Side-chain swaps in an antibody Fv against a virion structural protein

The starting design is an antibody Fv set against a largely loop-built surface of a virion structural protein from a bacterial source, possibly one domain of it.

Target: MVVRTEILSRPKGGLYNQFDEVEDVATTSAFVTALDIDLRAVRESVVIIHNVTAGDLDYQILANARDFSNIVAPTGTNDDDKGWVSLQSASIASGAIPAIETLSNPYTRMVIQIKHTTATTDVSIWHRGES

Starting design: VH: QVQLVQSGAEVKKPGSSVKVSCKASGYTINNYALHWVRQAPGQGLEWIGYILPYYGKTEYNQKFKDKATITADESTNTAYMELSSLRSEDTAVYYCARLNTYENYWGQGTLVTVSS VL: DIQMTQSPSTLSASVGDRVTITCSASSSDSYLHWYQQKPGKAPKLLIYTDDELASGVPARFSGSGSGTEFTLTISSLQPDDFATYYCHQGYGDYYTFGQGTKVEVK

In silico complex, binder last:
């Protein structure tokens, strides 16, 4: 899985644009992290999740507010003890229009996790953050 | 109520083509994958392919890639499958189907008979 | 690569029998589904995601298995259960059915 993050330092009055994207990530039957997002410079986010295959998809968005250096990645077990909270959990039927999530971010880190529920899927996820 | 209603039976000569329709009601076809499946007389089910109408994407079983063309018309809420260069072994019942985790819906089937 | 082998091809049974049908697939991380088909009718979803009963399916049906080996069981066969059963799996952009198991009266 390839995650690409661009964090731009801004002069006073400038606007950060941060992009985090994955393309055609294969799902499994268990939640795995498809996108792991550094939110330290991001106040507002849009996340677009789309399933371009014929399988059904579940996704969840987890966020963490601990000091970034103290955050441990979610494992599926005792993640609330690690500071992870669920912001959104939903399903996308095969071939459905993309899911769109808009978020205000008091958080330091966010992960987007995916799994399939019928057949294996390929999922693309796009995040744009701004300051 | 979701329903998939297919066009009626067809009798065709070898070398001709046929276009089977699958009209959806109770949902918008643009929002879901739609599969085509065939069953030759006395035989099992064979997956032909699917369409994702919103994305304009089709995928085919390699066996049918030169035989079948799947399309959809959002304005009439109808999907189509065209079979070309018909041969006697293409005689089968053809189904359209929406296959989801908790719900699936099948058309009633369309018998295509190819007689020499 | 998903390849499905279903066994047996035909099964003769009497009302009240316990019936077991198996399905083997190549290694994949995809759910397996079971369909029932009666003559002249479209297939009907019976079991989804390996072992969950579809709505309205009697409790005598059960699914089990994991990985590459899956089983459909009818605990006490009823007259309505004489039909053909198919396993079904999808992987990426490819979907496949087992060759079918016909359950017929002994």
């Amino acid at each position: 899985m390839v995650v690409r993050t661009e964090i731009l330092s801004r002069p006073k009055g400038g606007l950060y644009n941060q992009f985090d994207e994955v393309e055609d990530v294969a799902t499994t039957s268990a939640f795995v992290t498809a996108l792991d997002i550094d939110l330290r410079a991001v106040r507002e986010s849009v996340v677009i999740i789309h399933n371009v295959t014929a399988g059904d998809l579940d996704y969840q968005i987890l966020a963490n507010a601990r000091d970034f250096s103290n955050i441990v990645a979610p494992t599926g077990t005792n993640d609330d003890d690690k500071g992870w909270v669920s912001l959104q959990s939903a399903s996308i039927a095969s071939g459905a229009i993309p899911a769109i999530e808009t978020l205000s971010n008091p958080y330091t880190r966010m992960v987007i996790q995916i799994k399939h529920t019928t057949a294996t899927t390929d999922v693309s996820i796009w995040h744009r953050g701004e300051s | 109520q979701v329903q998939l209603v297919q066009s009626g039976a067809e009798v065709k000569k070898p070398g001709s083509s046929v276009k089977v329709s699958c009209k959806a009601s109770g949902y918008t076809i643009n929002n879901y994958a739609l599969h085509w499946v065939r069953q030759a007389p006395g035989q099992g089910l064979e997956w032909i392919g699917y369409i994702l109408p919103y994305y304009g994407k089709t995928e085919y079983n390699q066996k049918f890639k030169d035989k079948a063309t799947i399309t959809a018309d959002e304005s009439t809420n109808t999907a189509y499958m065209e079979l070309s260069s018909l041969r006697s072994e293409d005689t089968a019942v053809y189904y359209c189907a929406r296959l989801n985790t908790y719900e699936n819906y099948w058309g009633q089937g369309t018998l295509v008979t190819v007689s020499s | 690569d998903i390849q499905m082998t279903q066994s047996p091809s035909t099964l003769s049974a009497s009302v009240g029998d316990r019936v077991t049908i198996t399905c083997s697939a190549s290694s994949s991380d995809s759910y397996l589904h079971w369909y029932q088909q009666k003559p002249g009718k479209a297939p009907k979803l019976l079991i989804y995601t390996d072992d969950e009963l579809a709505s309205g399916v009697p409790a005598r049906f059960s699914g089990s298995g994991s990985g590459t080996e899956f089983t459909l069981t009818i605990s006490s066969l009823q007259p309505d259960d004489f039909a053909t059963y198919y396993c079904h799996q999808g992987y990426g952009d490819y979907y496949t059915f087992g060759q079918g198991t016909k359950v017929e009266v002994k």

Numbering is sequential along each chain. Antibody residues are marked VH or VL, and all others are the target's. The VH loops cover target Val52 to Asp56 and Ala93 to Pro98, while VL lies mainly against Thr28, Ser29 and His116 to Thr120.

All structures and outcomes here come from computer prediction, with no laboratory measurement. Each mutant is compared with the baseline, the best design so far.

What does VL D29E do?

Prediction: The mutant ranks about the same, so the baseline stays. In CDR-L1, the longer glutamate keeps the negative charge and the backbone hydrogen bond to target His116. It stops packing against Thr28, at no apparent cost.

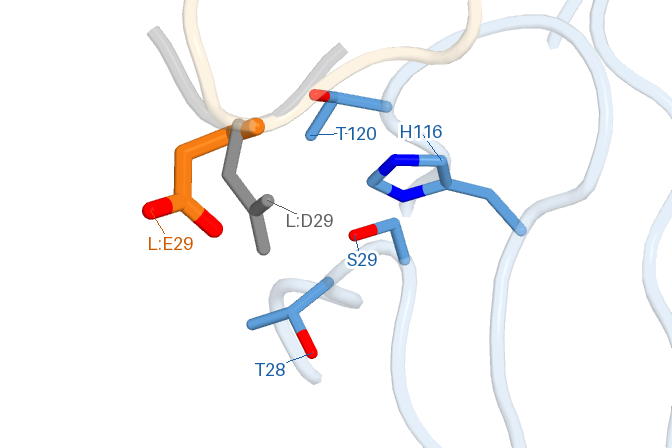
VL D29E beside target Thr28, Ser29 and His116, with the old side chain gray, the new one orange and target residues blue. Here and below, any dashes link polar atoms that lie close in one sampled model; the description keeps to bonds found in a majority of the models.

How does VH Y32W compare?

Prediction: Computed binding holds level, and the swap is dropped. Tryptophan rests on target Ala93 as tyrosine does, so the larger CDR-H1 ring finds no new partner.

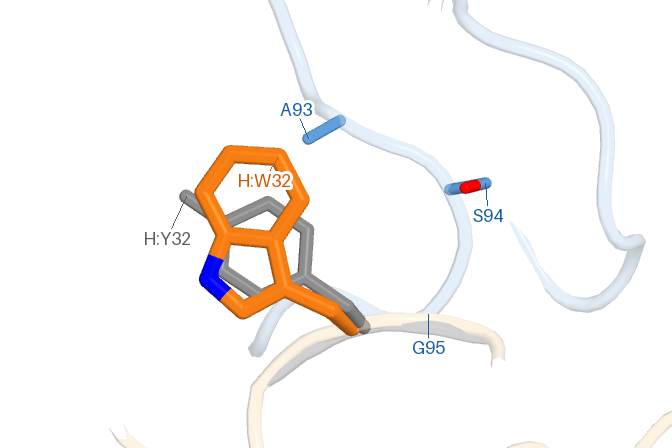
VH Y32W near target Ala93, Ser94 and Gly95.

What about VH Y32H with VL D93S?

Prediction: This mutant ranks higher and becomes the baseline. VH His32 only grazes target Ala93 to Ala96, and VL Ser93 loses the aspartate's faint contact with Thr53. VH Tyr55 trades its hydrogen bond to the Ala96 backbone for one to His50. Neither new side chain makes a contact that explains the gain.

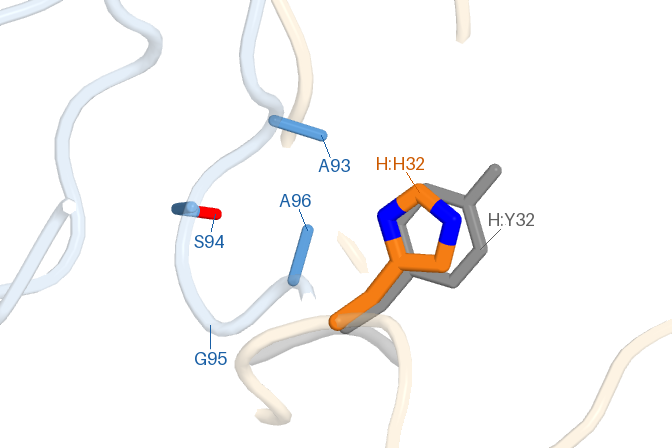
VH Y32H alongside target Ala93 to Ala96.

How does VL Y95H fare?

Prediction: Computed binding goes down, and the tyrosine stays. From CDR-L3, it hydrogen-bonds to the backbone of target Ala54 and Gly55 and packs against Ala54 and Ala119. Histidine only brushes the two alanines, probably lacking the reach.

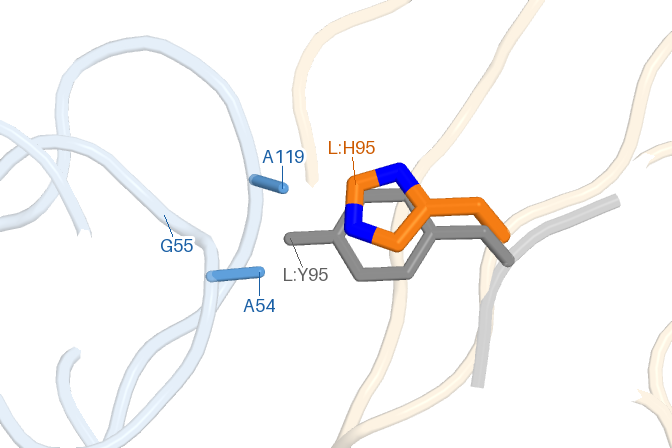
VL Y95H with target Ala54, Gly55 and Ala119.

What follows from VH Y55R with VL Y95D?

Prediction: The mutant is far inferior by the score and is discarded. It cannot be placed confidently on the target, so its contacts are unknown. Charged side chains replace two rings that both pack and hydrogen-bond, and either swap could be responsible.

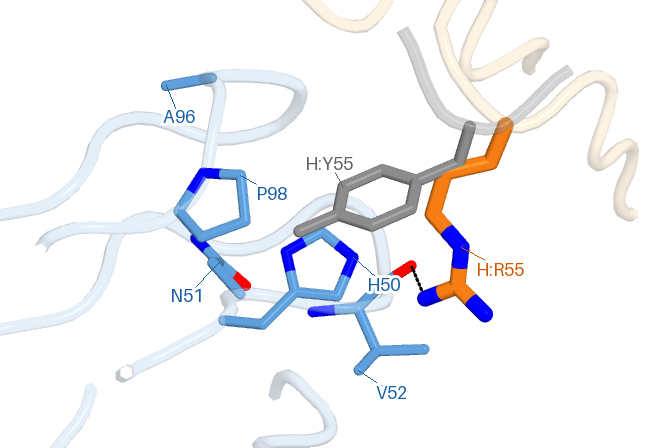
VH Y55R with target His50, Val52 and Ala96.

Where does VH L52T rank?

Prediction: It ranks higher and is carried forward. Leucine in CDR-H2 packs against target Val52, Thr53 and Gly95. Threonine keeps the last two contacts and hydrogen-bonds to the Val52 backbone, while VH Tyr55 gains packing on His50, Asn51 and Gly95. Three hydrogen bonds disappear elsewhere, but a small polar residue seems to suit this exposed backbone.

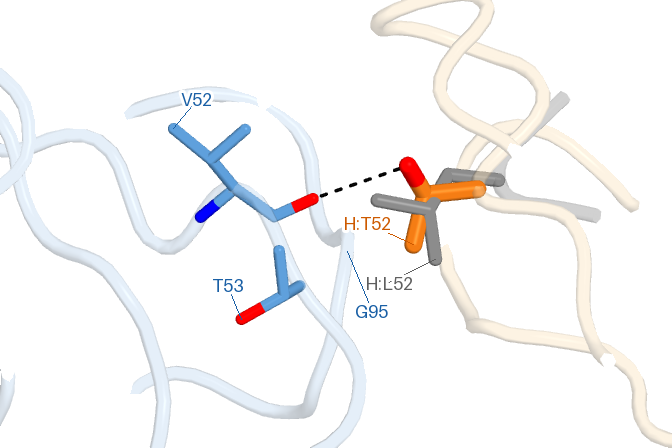
VH L52T next to target Val52, Thr53 and Gly95.

What is the effect of VH Y50W with VL T49S?

Prediction: Computed binding goes up, making this the baseline. VH Trp50 covers target Thr53 and Ala54 as the tyrosine does, and VL Ser49, like the threonine, hardly meets Thr117. Elsewhere, VL Ser30 gains packing on Ala119. The broader ring may fit better, but the swaps are not tested separately.

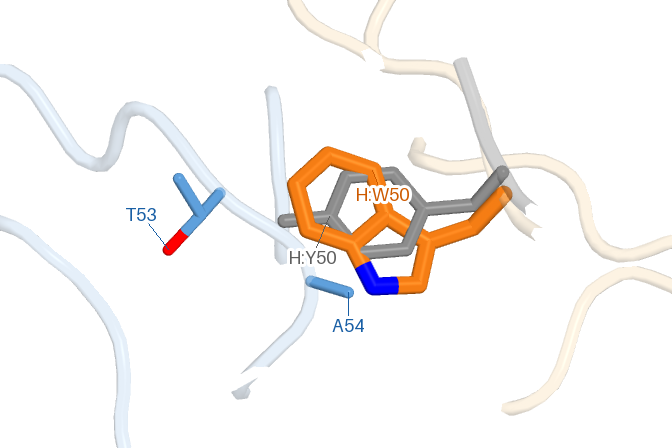
VH Y50W against target Thr53 and Ala54.

How about VH Y55F with VL G92W?

Prediction: The mutant ranks far lower and is set aside. VH Phe55 keeps the tyrosine's packing but lacks the hydroxyl for its current hydrogen bond to the target's Ala96 backbone. VL Trp92 adds packing on Ala26 and Thr120. The missing hydroxyl or the loss of a flexible CDR-L3 glycine could account for the fall.

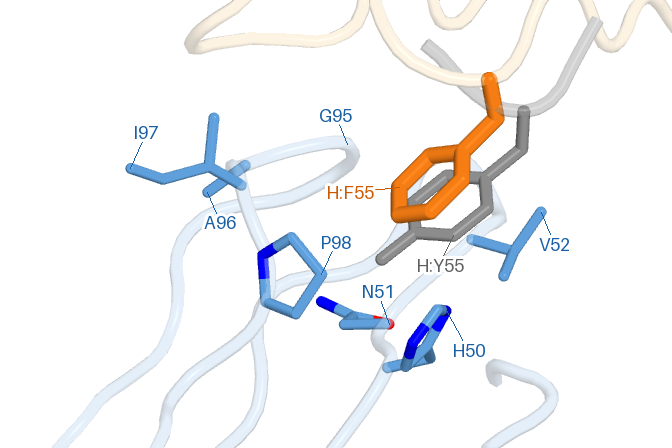
VH Y55F among target His50, Asn51, Val52, Gly95 and Ala96.

What happens with VH K57H and VL G92L?

Prediction: The pair is inferior by the score and is not kept. VH His57 packs against target Val52 as lysine does, and VL Leu92 gains a backbone hydrogen bond to Thr120. VL Ser30 loses Ala119, but the contacts offer no clear explanation.

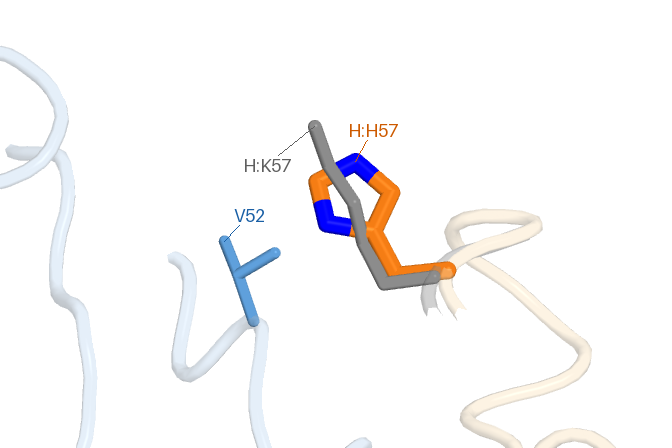
VH K57H beside target Val52.

And VH K57I alone?

Prediction: Computed binding goes down sharply, so lysine remains. Its long, flexible side chain lies against target Val52, which the branched isoleucine scarcely reaches. Reach or positive charge may matter at this CDR-H2 position.

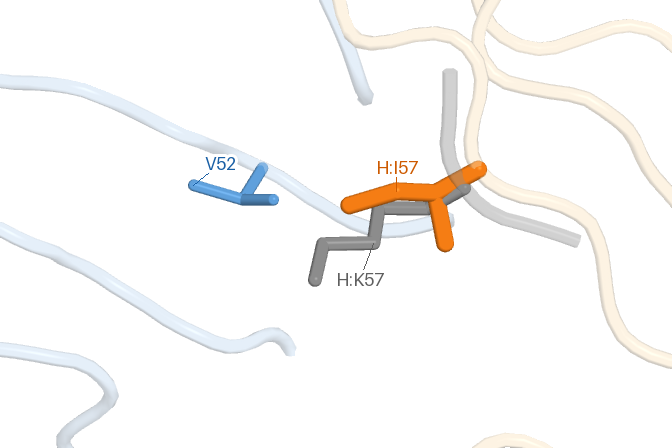
VH K57I beside target Val52.

How does VH A33T/Y55L compare?

Prediction: It ranks far lower, leaving the baseline unchanged. VH Thr33 adds hydrogen bonds to target Ser94 and Gly95 but loses the alanine's packing on Ala54. VH Leu55 retains only Val52 of the tyrosine's partners, and VH Thr52 loses its hydrogen bond. Removing the ring plausibly loosens CDR-H2, though VH Thr33 may contribute.

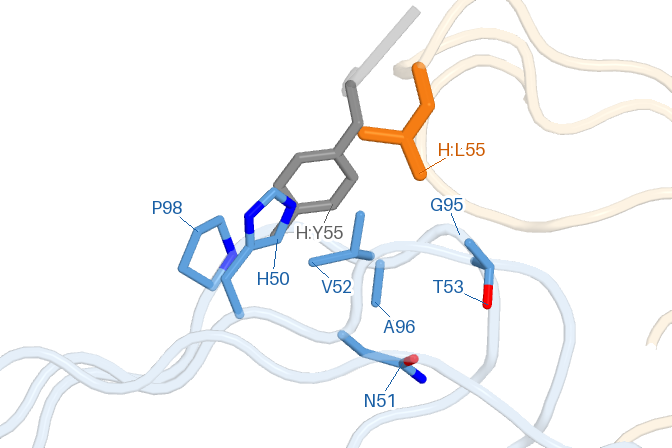
VH Y55L with target His50, Asn51, Val52, Gly95 and Ala96.

What do VH N31H and VL S30D do together?

Prediction: The rank is essentially unchanged, and neither is adopted. VH His31 turns glancing contacts into packing on target Ile97 and a backbone hydrogen bond with Ala96. VL Asp30 keeps Ala119 and adds hydrogen bonds to Thr120. The cost of shedding water from polar groups may offset these additions.

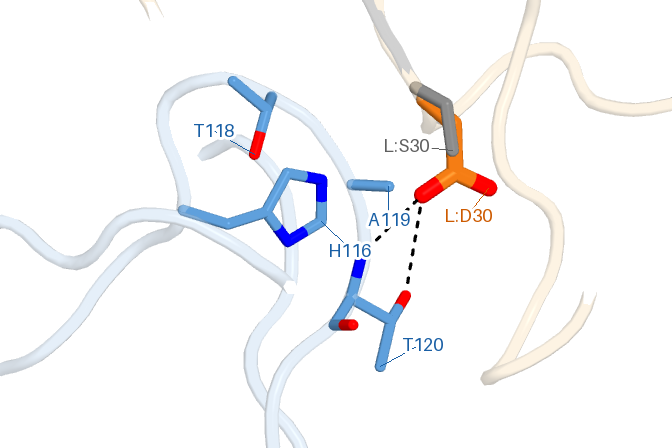
VL S30D near target Ala119 and Thr120.

How does VH N100M/T101V fare?

Prediction: The mutant is inferior by the score, so both original CDR-H3 residues stay. VH Asn100 hydrogen-bonds to target Asp56 and Ser94, and VH Thr101 to Asp56 and Thr117. Methionine and valine cannot replace those side-chain bonds, although valine keeps the backbone bond to Asp56 and packs on Thr118. This patch appears to prefer polar partners.

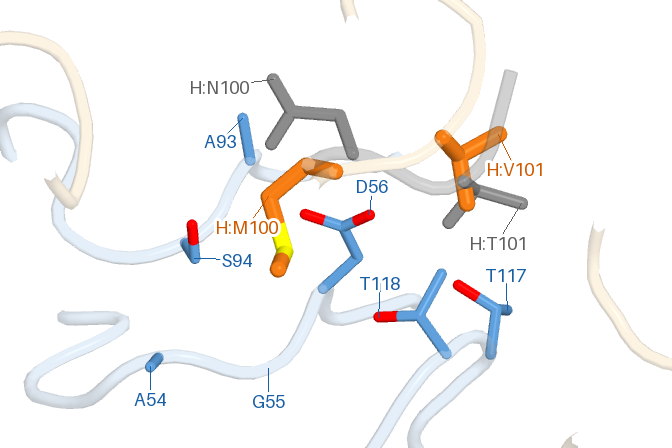
VH N100M/T101V with target Asp56, Ser94, Thr117 and Thr118.

What if VL S93D restores the starting aspartate?

Prediction: Computed binding barely moves, and serine is retained. Serine has no steady contact, while aspartate sits near the like-charged target Asp122 without evident penalty. This suggests VH Y32H supplied the earlier paired gain, though the baseline has since changed.

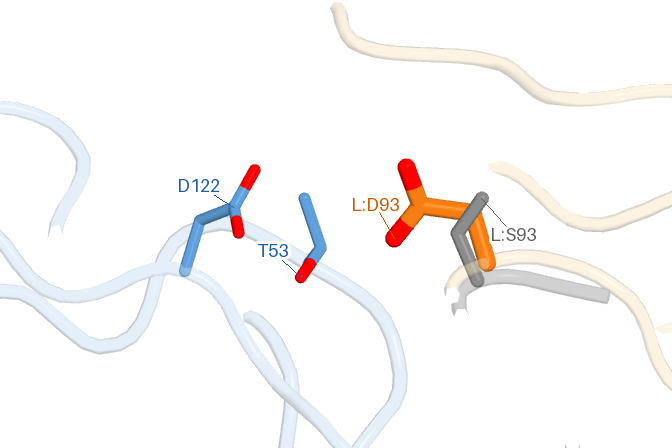
VL S93D with target Thr53 and Asp122.

What about VH Y54F with VL Y31F?

Prediction: The mutant ranks level with the baseline, which stands. VH Phe54 still packs on target Ile97 and Pro98. VL Phe31 keeps its packing on Ser29 and His116 to Thr118, along with the backbone hydrogen bond to Thr118. Both hydroxyls seem dispensable.

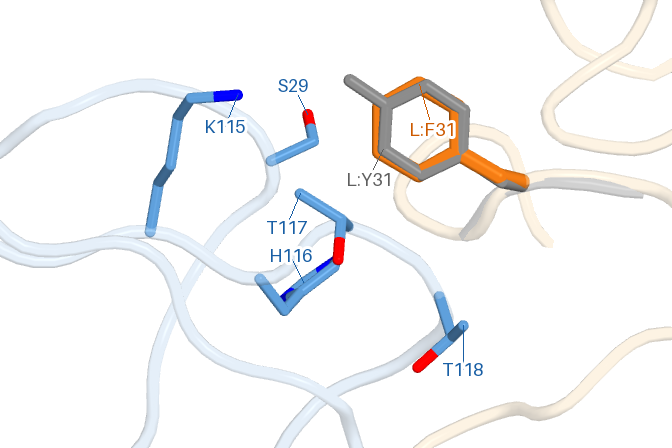
VL Y31F against target Ser29, His116, Thr117 and Thr118.

Where does VL D29N rank?

Prediction: It ranks lower and is dropped. Asparagine keeps the backbone hydrogen bond to target His116 but loses the aspartate's packing on Thr28 and its hydrogen bonds to Ser29. Since glutamate is tolerated on an earlier baseline, negative charge may matter more than exact shape.

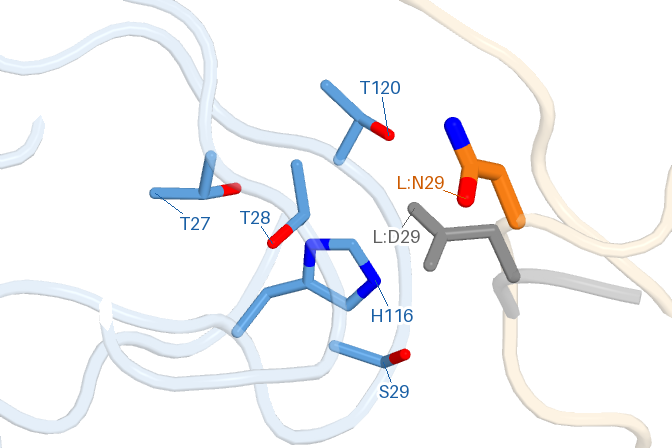
VL D29N beside target Thr28, Ser29 and His116.

The best design carries VH Y32H/Y50W/L52T and VL T49S/D93S. It ranks far higher than the start, with a confidently predicted interface.

Final design: VH: QVQLVQSGAEVKKPGSSVKVSCKASGYTINNHALHWVRQAPGQGLEWIGWITPYYGKTEYNQKFKDKATITADESTNTAYMELSSLRSEDTAVYYCARLNTYENYWGQGTLVTVSS VL: DIQMTQSPSTLSASVGDRVTITCSASSSDSYLHWYQQKPGKAPKLLIYSDDELASGVPARFSGSGSGTEFTLTISSLQPDDFATYYCHQGYGSYYTFGQGTKVEVK

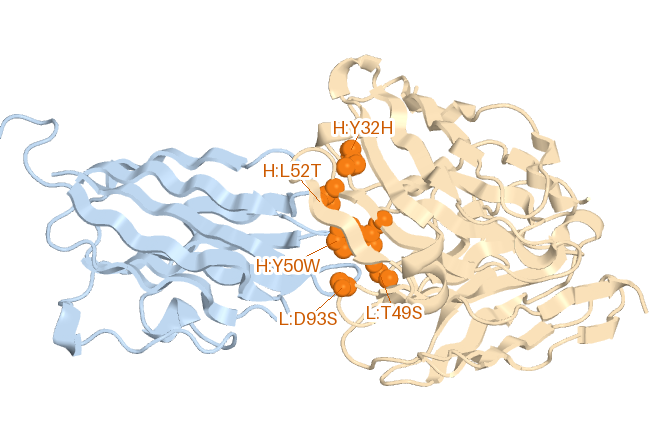
The final complex, with the target pale blue, the antibody pale orange and side chains that differ from the start as orange spheres.

Around target His50 to Ala54, the predictions favor a small hydrogen-bonding residue at VH 52, lysine at VH 57 and tyrosine at VL 95. They also favor tryptophan at VH 50 and tyrosine at VH 55, though that evidence comes only from paired swaps. Target Asp56, Ser94 and Thr117 appear to want polar partners at VH 100 and 101, and the Thr28 and Ser29 loop an acidic residue at VL 29. At VH 54 and VL 31, an aromatic ring without a hydroxyl seems sufficient.

The predictions disfavor shortening VL Tyr95, putting isoleucine at VH 57, neutralizing VL Asp29 and making the CDR-H3 pair hydrophobic. Every mutant that replaces VH Tyr55 or enlarges VL Gly92 also ranks lower, always alongside another swap. Extra contacts alone do not ensure higher computed binding.